The target was a TrmB family transcriptional regulator from Enterobacterales.

Target sequence: MLNQNDMTKDASVVLACLTRLNWWSAGHLAELISMSEARCQFILTQLAMAGLVEEDREVNKFRRC

Starting nanobody (numbered sequentially, not by an antibody scheme): QLQLVESGGGLVQAGGSMRLSCAASGSVSNYMMGWHRQAPGKQRELVAAIVNGETVYDDSVKGRFTISRDNTKNTVYLQMNSLKVEDTAVYYCARIDLDDPDERYWGQGTQVTVSS

Structure prediction before any mutation:
């Protein structure tokens, strides 16, 4: 499991970049904020499980709820 | 058309400090505002960004650079401390609309040269 303080900050940043109007892939968002794609994907999945982010599984993209 | 004008660059000795400014002809609130840099022969890379109250820094500048924003002056700043020769680059200000990321504006850039 990732360090809780690191995860909280990174999750806040990822969430801050998401809107309800635009869908982001993990790769594009990771490039936008200089984060590894794997870490960004993990965070997006966690945010989706928490109900803060909507996932479109067909195109593997995310947006704010 | 939105214009972004960077200023404050120049020549500085390693270990020194410099403050860059980005004056926008329109609002900087409610956007992702960022500083990117491009060294000769390299790709443009993110240095720092501010978005919805969060700040992001590339690992190479954490603890040395600070991004800030003055919404009343439509201006974004980059305070650069403990400068290294590796920080030598053209620094660009960017405004990104997260609802329409193709709407991205760049300034013309300001040269920062760090001499040893």
């Amino acid at each position: 499991m990732l360090n809780q303080n690191d995860m909280t900050k990174d999750a806040s940043v990822v969430l801050a970049c998401l809107t309800r109007l635009n869908w982001w892939s993990a790769g594009h968002l990771a490039e936008l904020i200089s984060m590894s794609e794997a870490r960004c994907q993990f965070i997006l999945t966690q945010l989706a499980m928490a109900g803060l982010v909507e996932e479109d599984r067909e195109v593997n993209k995310f947006r704010r709820c | 058309q939105l214009q972004l004008v960077e200023s404050g660059g120049g020549l500085v000795q390693a270990g020194g400090s410099m403050r860059l400014s980005c004056a926008a002809s329109g609002s900087v609130s409610n956007y992702m505002m960022g500083w990117h840099r491009q060294a000769p022969g390299k790709q443009r890379e993110l240095v720092a960004a501010i978005v919805n109250g969060e700040t992001v820094y590339d690992d190479s500048v954490k603890g040395r650079f600070t991004i800030s924003r003055d919404n009343t002056k439509n201006t974004v700043y980059l305070q650069m401390n403990s400068l290294k020769v590796e920080d030598t680059a053209v620094y660009y200000c960017a405004r990104i609309d997260l609802d329409d990321p193709d709407e991205r504006y760049w300034g013309q850039g300001t040269q920062v040269t760090v001499s040893s």

All structures and binding outcomes here came from computed predictions, not measurements.

Step 1 was L98G+D99Y, both in the nanobody's CDR3. L98 had rested against target C17, while D99 had hydrogen-bonded to target T19 and touched L21. With these mutations, binding was expected to fall far below that of the starting design. No reliable complex emerged. Glycine removed a hydrophobic side chain and tyrosine put a large ring at a small polar site, so either could have been responsible. The start remained the working design.

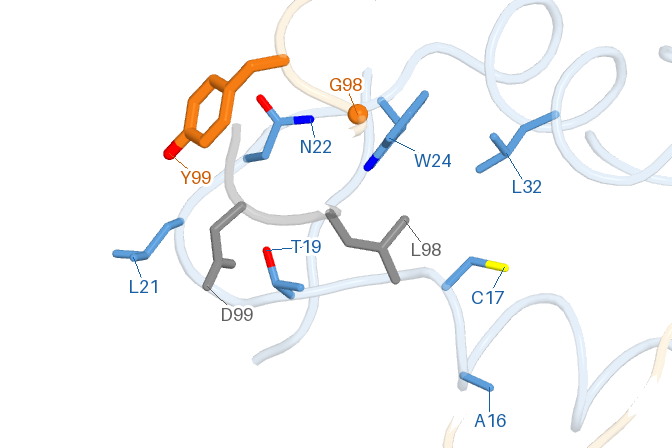
L98G+D99Y laid onto the earlier pose near target C17, T19 and L21, with old side chains in gray, new ones in orange and target residues in blue. Dashes in these pictures mark polar contacts in a single prediction; the discussion ignores those that don't recur across predictions.

Step 2, E54Q+D99N, turned two acids into amides. E54 in CDR2 had formed a salt bridge with target K9 and lain along S12, V13 and A16, and D99 had bonded to target T19. In the prediction, this variant performed far worse than the working design. It could not be placed with confidence. Both mutations kept the side chain's shape, which suggested that at least one of the charges mattered.

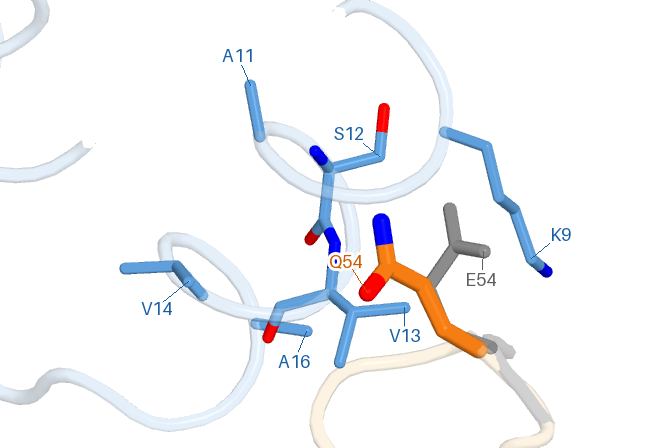
E54Q laid onto the earlier pose, beside target K9, S12, V13 and A16.

Step 3 was E54S+V56I+D99Q. It changed the same two acids, the partners of target K9 and T19, along with V56 in CDR2, which had touched target V13. The predicted result was a large setback, with no convincing binding mode. Serine may have been too short to cover the helix, or glutamine too long for the loop, and the effect of isoleucine could not be separated from theirs.

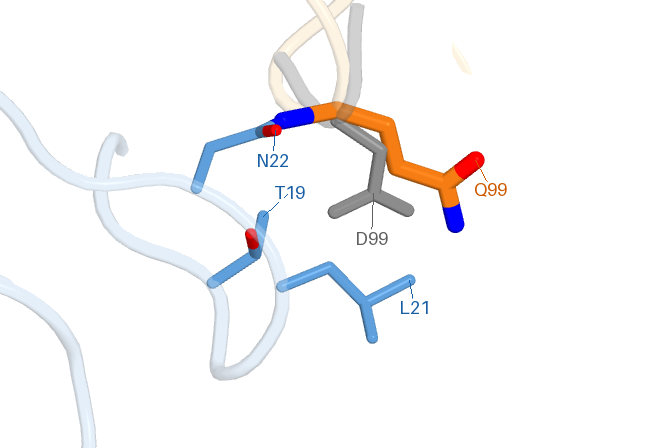
D99Q with target T19, L21 and N22.

Step 4 tried I96T alone, at a CDR3 position that had leaned on target L32. Binding was expected to stay about level with the working design. The smaller, more polar threonine made no consistent target contact, so the isoleucine's contact had probably contributed little. The mutation was not carried forward from this step.

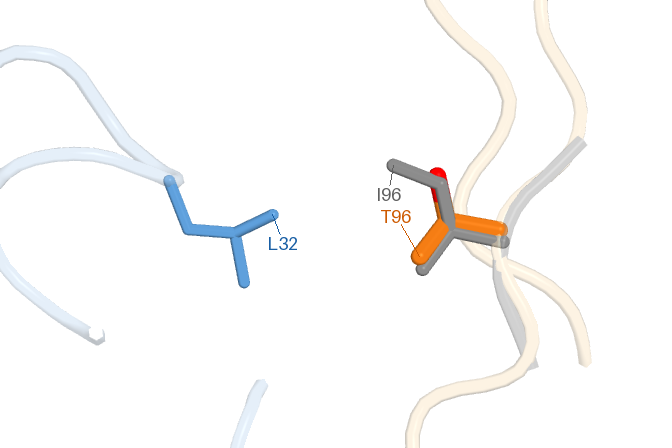
I96T next to target L32.

Step 5 was V51Y+D99L. V51 in CDR2 had sat against target A16, and D99 had met target T19 and L21. The variant fared much worse than the working design in the model, and its placement was uncertain. Leucine resembled aspartate in size but could not form a side-chain hydrogen bond, while tyrosine may have needed more room than the helix left at position 51.

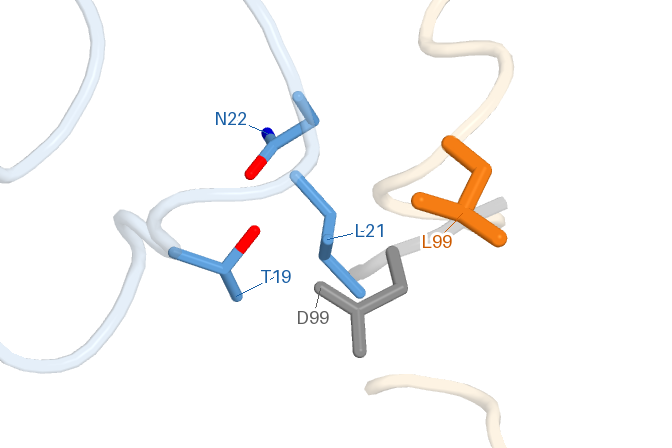
D99L near target T19, L21 and N22.

Step 6, V56W, replaced only the valine that had touched target V13. This was a major predicted setback. There was no dependable pose to inspect, but a plausible reason was that the broad, rigid indole did not fit where a valine had been.

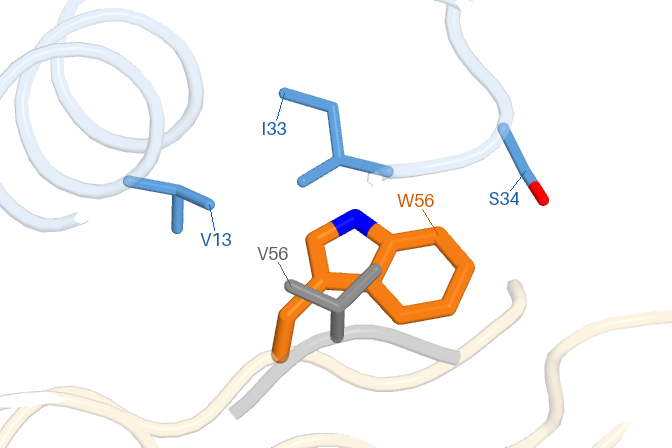
V56W with target V13, I33 and S34.

Step 7 was V56K+D99Q, altering the CDR2 contact with target V13 and the CDR3 hydrogen bond to target T19. Binding was expected to drop sharply relative to the working design. The model did not settle on a trustworthy complex, and this pair alone could not show whether the new charge at 56 or the longer amide at 99 was the cause.

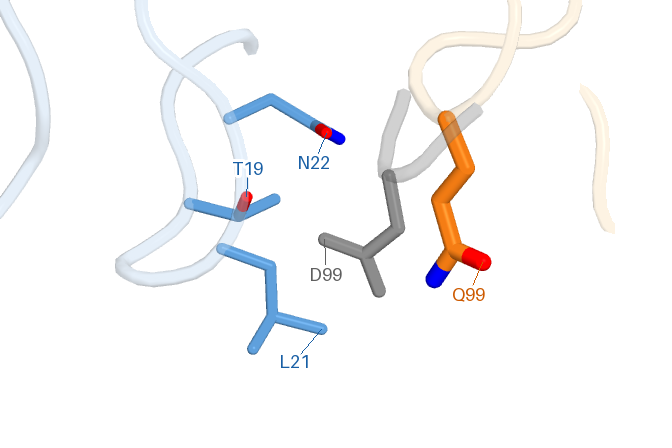
D99Q beside target T19, L21 and N22.

Step 8 tried V56K by itself, again replacing the valine that lay against target V13. The variant was predicted to perform better, and it became the working design. Lysine kept the V13 contact, presumably through its hydrocarbon stem, whose flexibility could leave the charged tip in more polar surroundings. Elsewhere, binder R104 gained a salt bridge with target E31.

The comparison also put the loss in step 7 on D99Q, the only difference between the two variants.

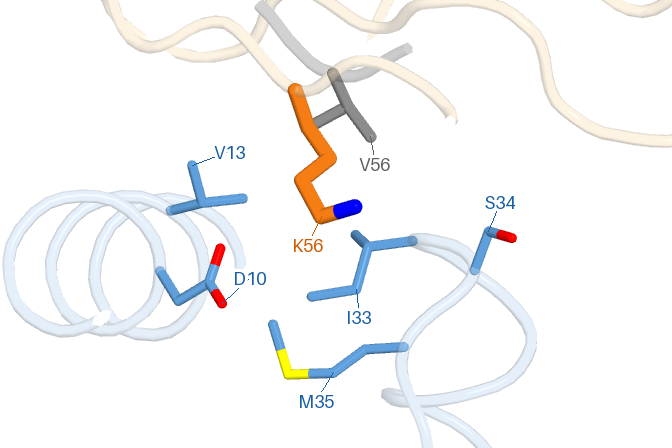
V56K among target D10, V13, I33, S34 and M35.

Step 9 was E54N+P101S. In the new working design, E54 had lain along target S12, V13 and A16, though without its K9 salt bridge, and P101 in CDR3 had nestled against target N22, W24 and H28. The computed outcome was a large setback, with no credible pose. Asparagine shortened the reach along the helix, and serine gave up a ring that could both pack and stiffen the loop. Either might have mattered.

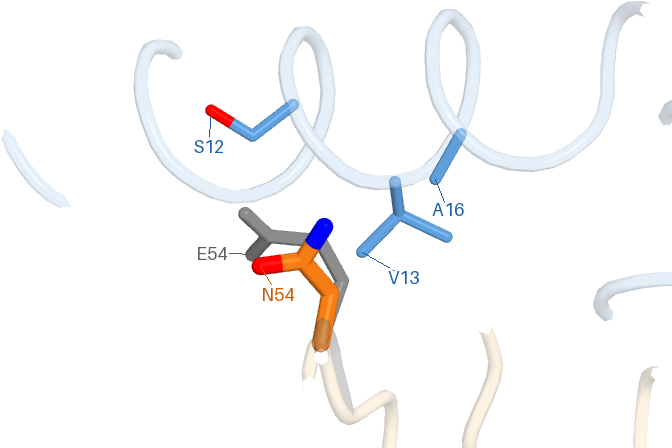
E54N laid onto the earlier pose, with target S12, V13 and A16.

Step 10 combined T55F+L98Y+R104M. T55 in CDR2 had only grazed target V13, L98 had contacted target C17 and W24, and R104 had paired with target E31. The expectation from the model was much weaker binding than the working design's. No clear arrangement was found. Two new aromatic rings may have crowded the interface, and methionine could not replace the salt bridge.

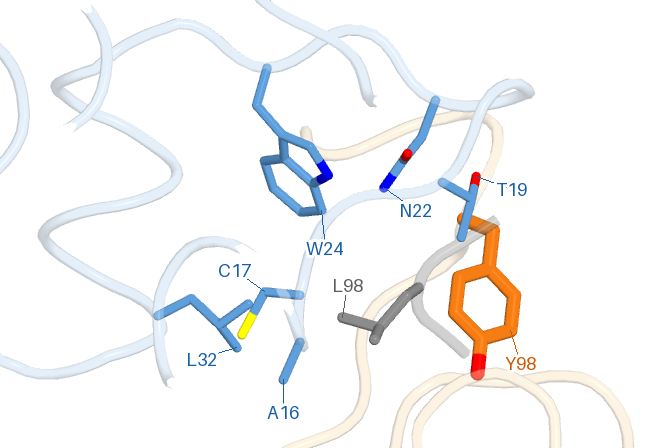
L98Y near target C17, T19, W24 and L32.

Step 11 was T55L+L98P+P101Y. Besides the marginal T55 contact with target V13, it changed two CDR3 residues that had both pressed on target W24. This variant came out far worse than the working design in the prediction, and its position on the target was unresolved. Adding one proline and removing another could have reshaped CDR3, quite apart from the changes in side-chain size.

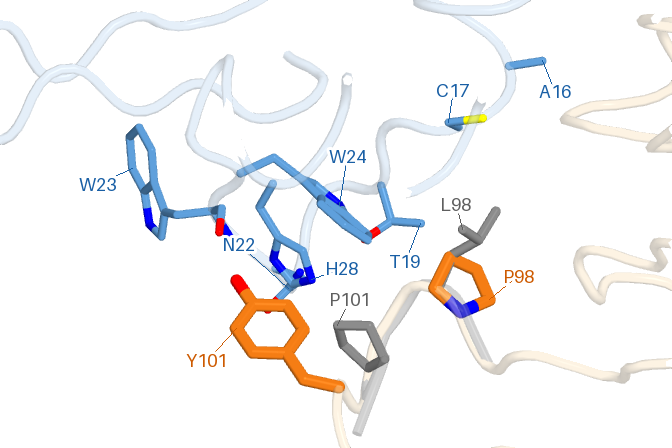
L98P and P101Y laid onto the earlier pose, around target C17, N22, W24 and H28.

Step 12, E54V, changed just the glutamate that had run along target S12, V13 and A16. The prediction amounted to a setback. Valine still touched the same residues, but binder V51 lost a contact with target C17. Hydrophobic contact alone apparently did not substitute for glutamate, whose length, or negative charge near target K9, may have helped seat CDR2.

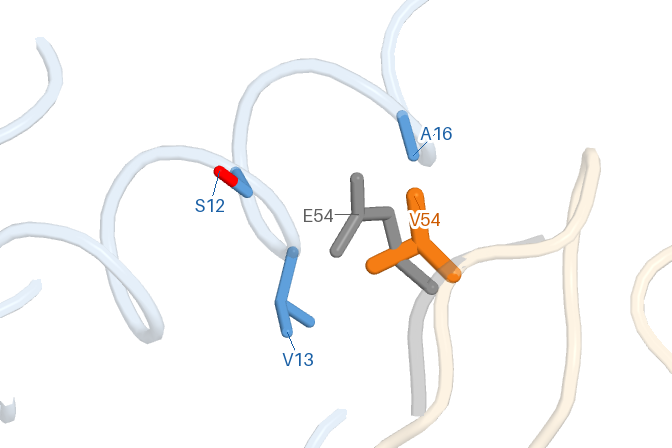
E54V against target S12, V13 and A16.

Step 13 was T55I+L98W+R104S. The old residues had, respectively, brushed target V13, rested on target C17 and W24, and formed the salt bridge to target E31. Binding was expected to decrease greatly from the working design's level, and no pose could be trusted. As in step 10, a large ring at 98 came with changes at 55 and 104, so crowding at 98 was only one possible explanation.

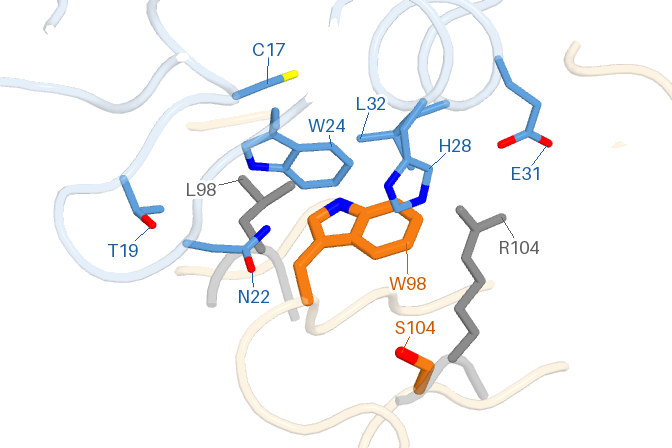
L98W and R104S laid onto the earlier pose, with target C17, W24, H28 and E31.

Step 14 tried P101K alone, replacing the proline that had sat against target N22, W24 and H28. In the model it performed far worse than the working design. No well-defined complex was available to explain why, but the loss belonged to this one position. Proline's compact ring probably suited the aromatic patch and held CDR3 in shape, which a long, charged lysine was unlikely to do.

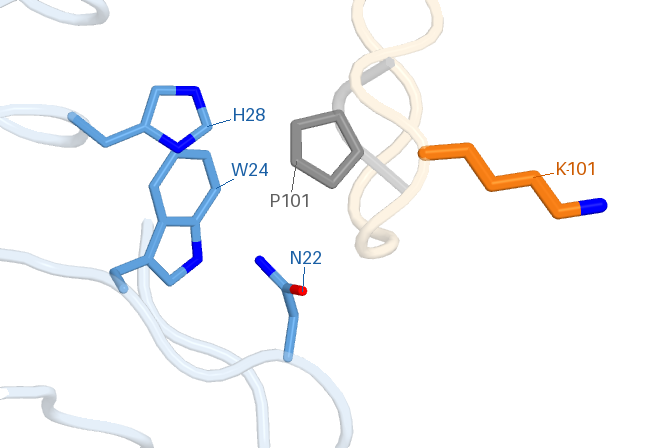
P101K laid onto the earlier pose, beside target N22, W24 and H28.

Step 15 was M32F+D100R. Binder M32 in CDR1 had touched target L32, whereas D100 in CDR3 had made no lasting contact with the target. The pair was a predicted improvement and joined V56K in the working design.

F32 reached target C17 and I33 as well as L32. R100 found no stable partner on the target, and binder P101 lost its contact with target H28. Fuller coverage of a hydrophobic patch by the phenyl ring was the likeliest reason for the gain, although an indirect effect of the charge reversal at 100 could not be excluded.

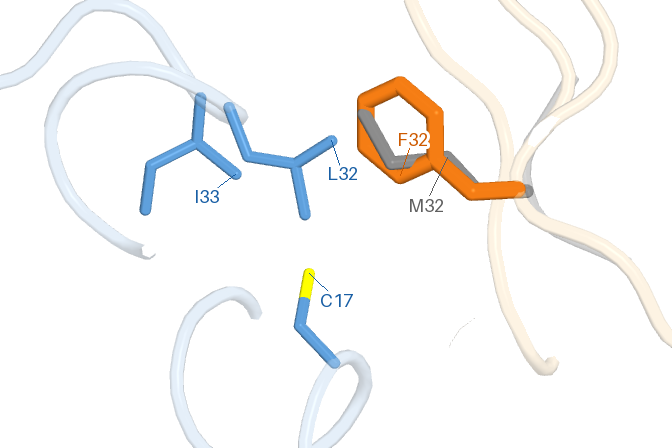
M32F with target C17, L32 and I33.

Step 16 was F32M+K56F. F32 had covered target C17, L32 and I33, while K56 had touched target V13 and by now also hydrogen-bonded to the backbone of target I33. Binding was expected to fall far short of the working design's.

The contact at position 32 shrank back to target L32 alone. F56 touched target V13 and I33 but had no side-chain donor for the backbone bond, and binder V51 came away from target C17. Since methionine had been tolerated earlier and V56W had done badly alone, the ring at 56 probably shared the blame.

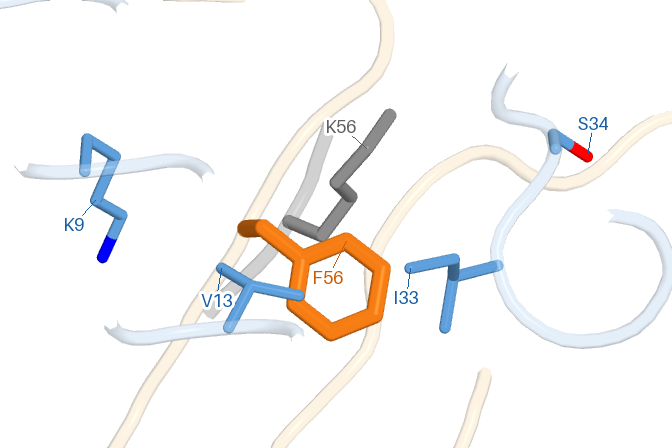
K56F near target K9, V13, I33 and S34.

Step 17 was N52S+I96T+D99N. N52 in CDR2 had hydrogen-bonded to the backbone of target A16, I96 had touched target L32, and D99 had engaged target T19 and L21. The variant was predicted to outperform the working design and took its place.

S52 only skimmed target A16, T96 kept the contact with target L32, and N99 preserved both the bond to target T19 and the packing around it. Elsewhere, binder K56 added a contact with target I33 and a hydrogen bond to the backbone of target S34, and P101 regained target H28. The V51 contact with target C17 and the R104 salt bridge were lost.

The mutated residues' own contacts did not explain the gain, which may have come from a subtle resettling of the interface. Because asparagine was accepted at 99 here, E54Q became the likelier cause of the loss in step 2, albeit in a different background.

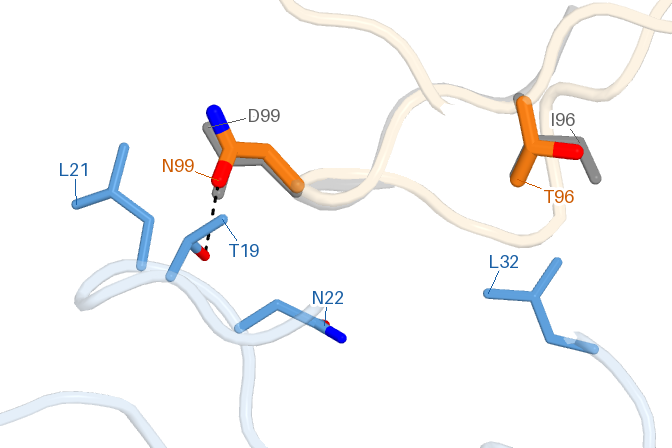
D99N and I96T with target T19, L21, N22 and L32.

Step 18 was S52D+N99R. S52 had made only glancing contact with target A16, and N99 had bonded to target T19 while touching L21. The predicted outcome was a large setback, so the working design stood.

The nanobody shifted on the target. D52 formed a salt bridge with target K9, but R99 held no persistent contact, K56 lost its bond to target S34, and P101 left target N22. Arginine may have been too long for the loop site, or the new salt bridge may have pulled CDR2 out of place.

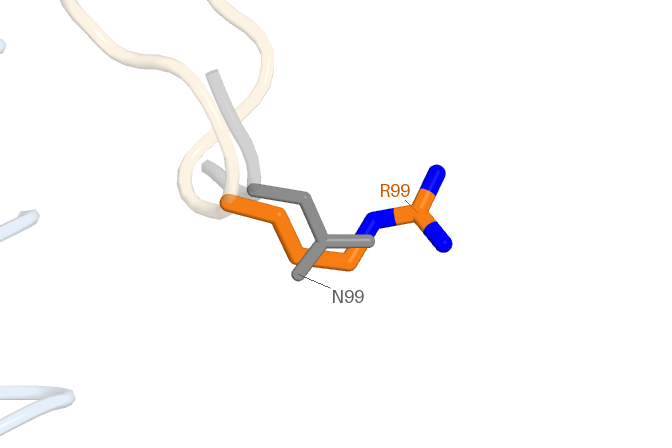
N99R with the old binder laid onto the new pose and no target residue close enough to draw.

The best design overall was the step 17 variant, which carried M32F+N52S+V56K+I96T+D99N+D100R. It ranked far above the start in predicted binding, and its interface was modelled with confidence.

Final sequence: QLQLVESGGGLVQAGGSMRLSCAASGSVSNYFMGWHRQAPGKQRELVAAIVSGETKYDDSVKGRFTISRDNTKNTVYLQMNSLKVEDTAVYYCARTDLNRPDERYWGQGTQVTVSS

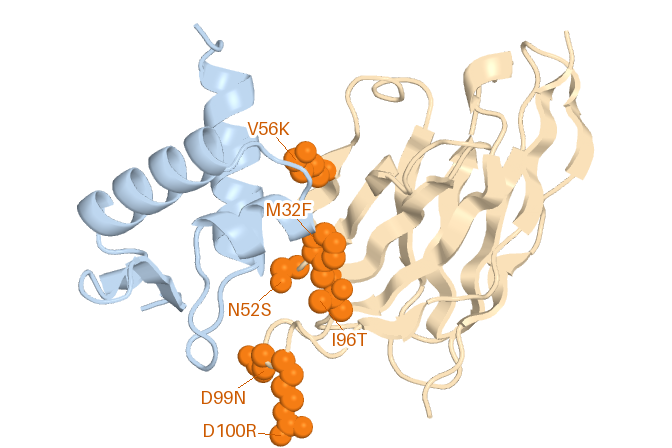
The whole final complex, with the target in pale blue, the binder in pale orange and side chains that differ from the start as orange spheres.

Taken together, the predictions favored a binder that covered the hydrophobic faces of the target's helices with well-sized side chains. That meant phenylalanine at 32 over target C17, L32 and I33, leucine at 98 against target C17 and W24, and valine at 51 on target A16, with framework L46 meeting target I33 and S34. Proline at 101 suited the patch formed by target N22, W24 and H28.

Around that core, the favored polar residues had particular lengths. Glutamate at 54 reached target K9, which also hydrogen-bonded to the backbone of binder T55. Lysine at 56 lay across target V13 and bonded to the backbones of target I33 and S34. Position 99 did best with a short hydrogen-bonding side chain, aspartate or asparagine, facing target T19. Position 96 accepted either isoleucine or threonine, and the best design managed without the N52 hydrogen bond or the R104 salt bridge.

The predictions argued most directly against tryptophan at 56, glutamine at 99, lysine at 101 and, less severely, valine at 54. Every replacement of V51, T55 or L98 also fared badly, as did tyrosine, leucine or arginine at 99, but these were tried only alongside other mutations, so the case against each was less certain.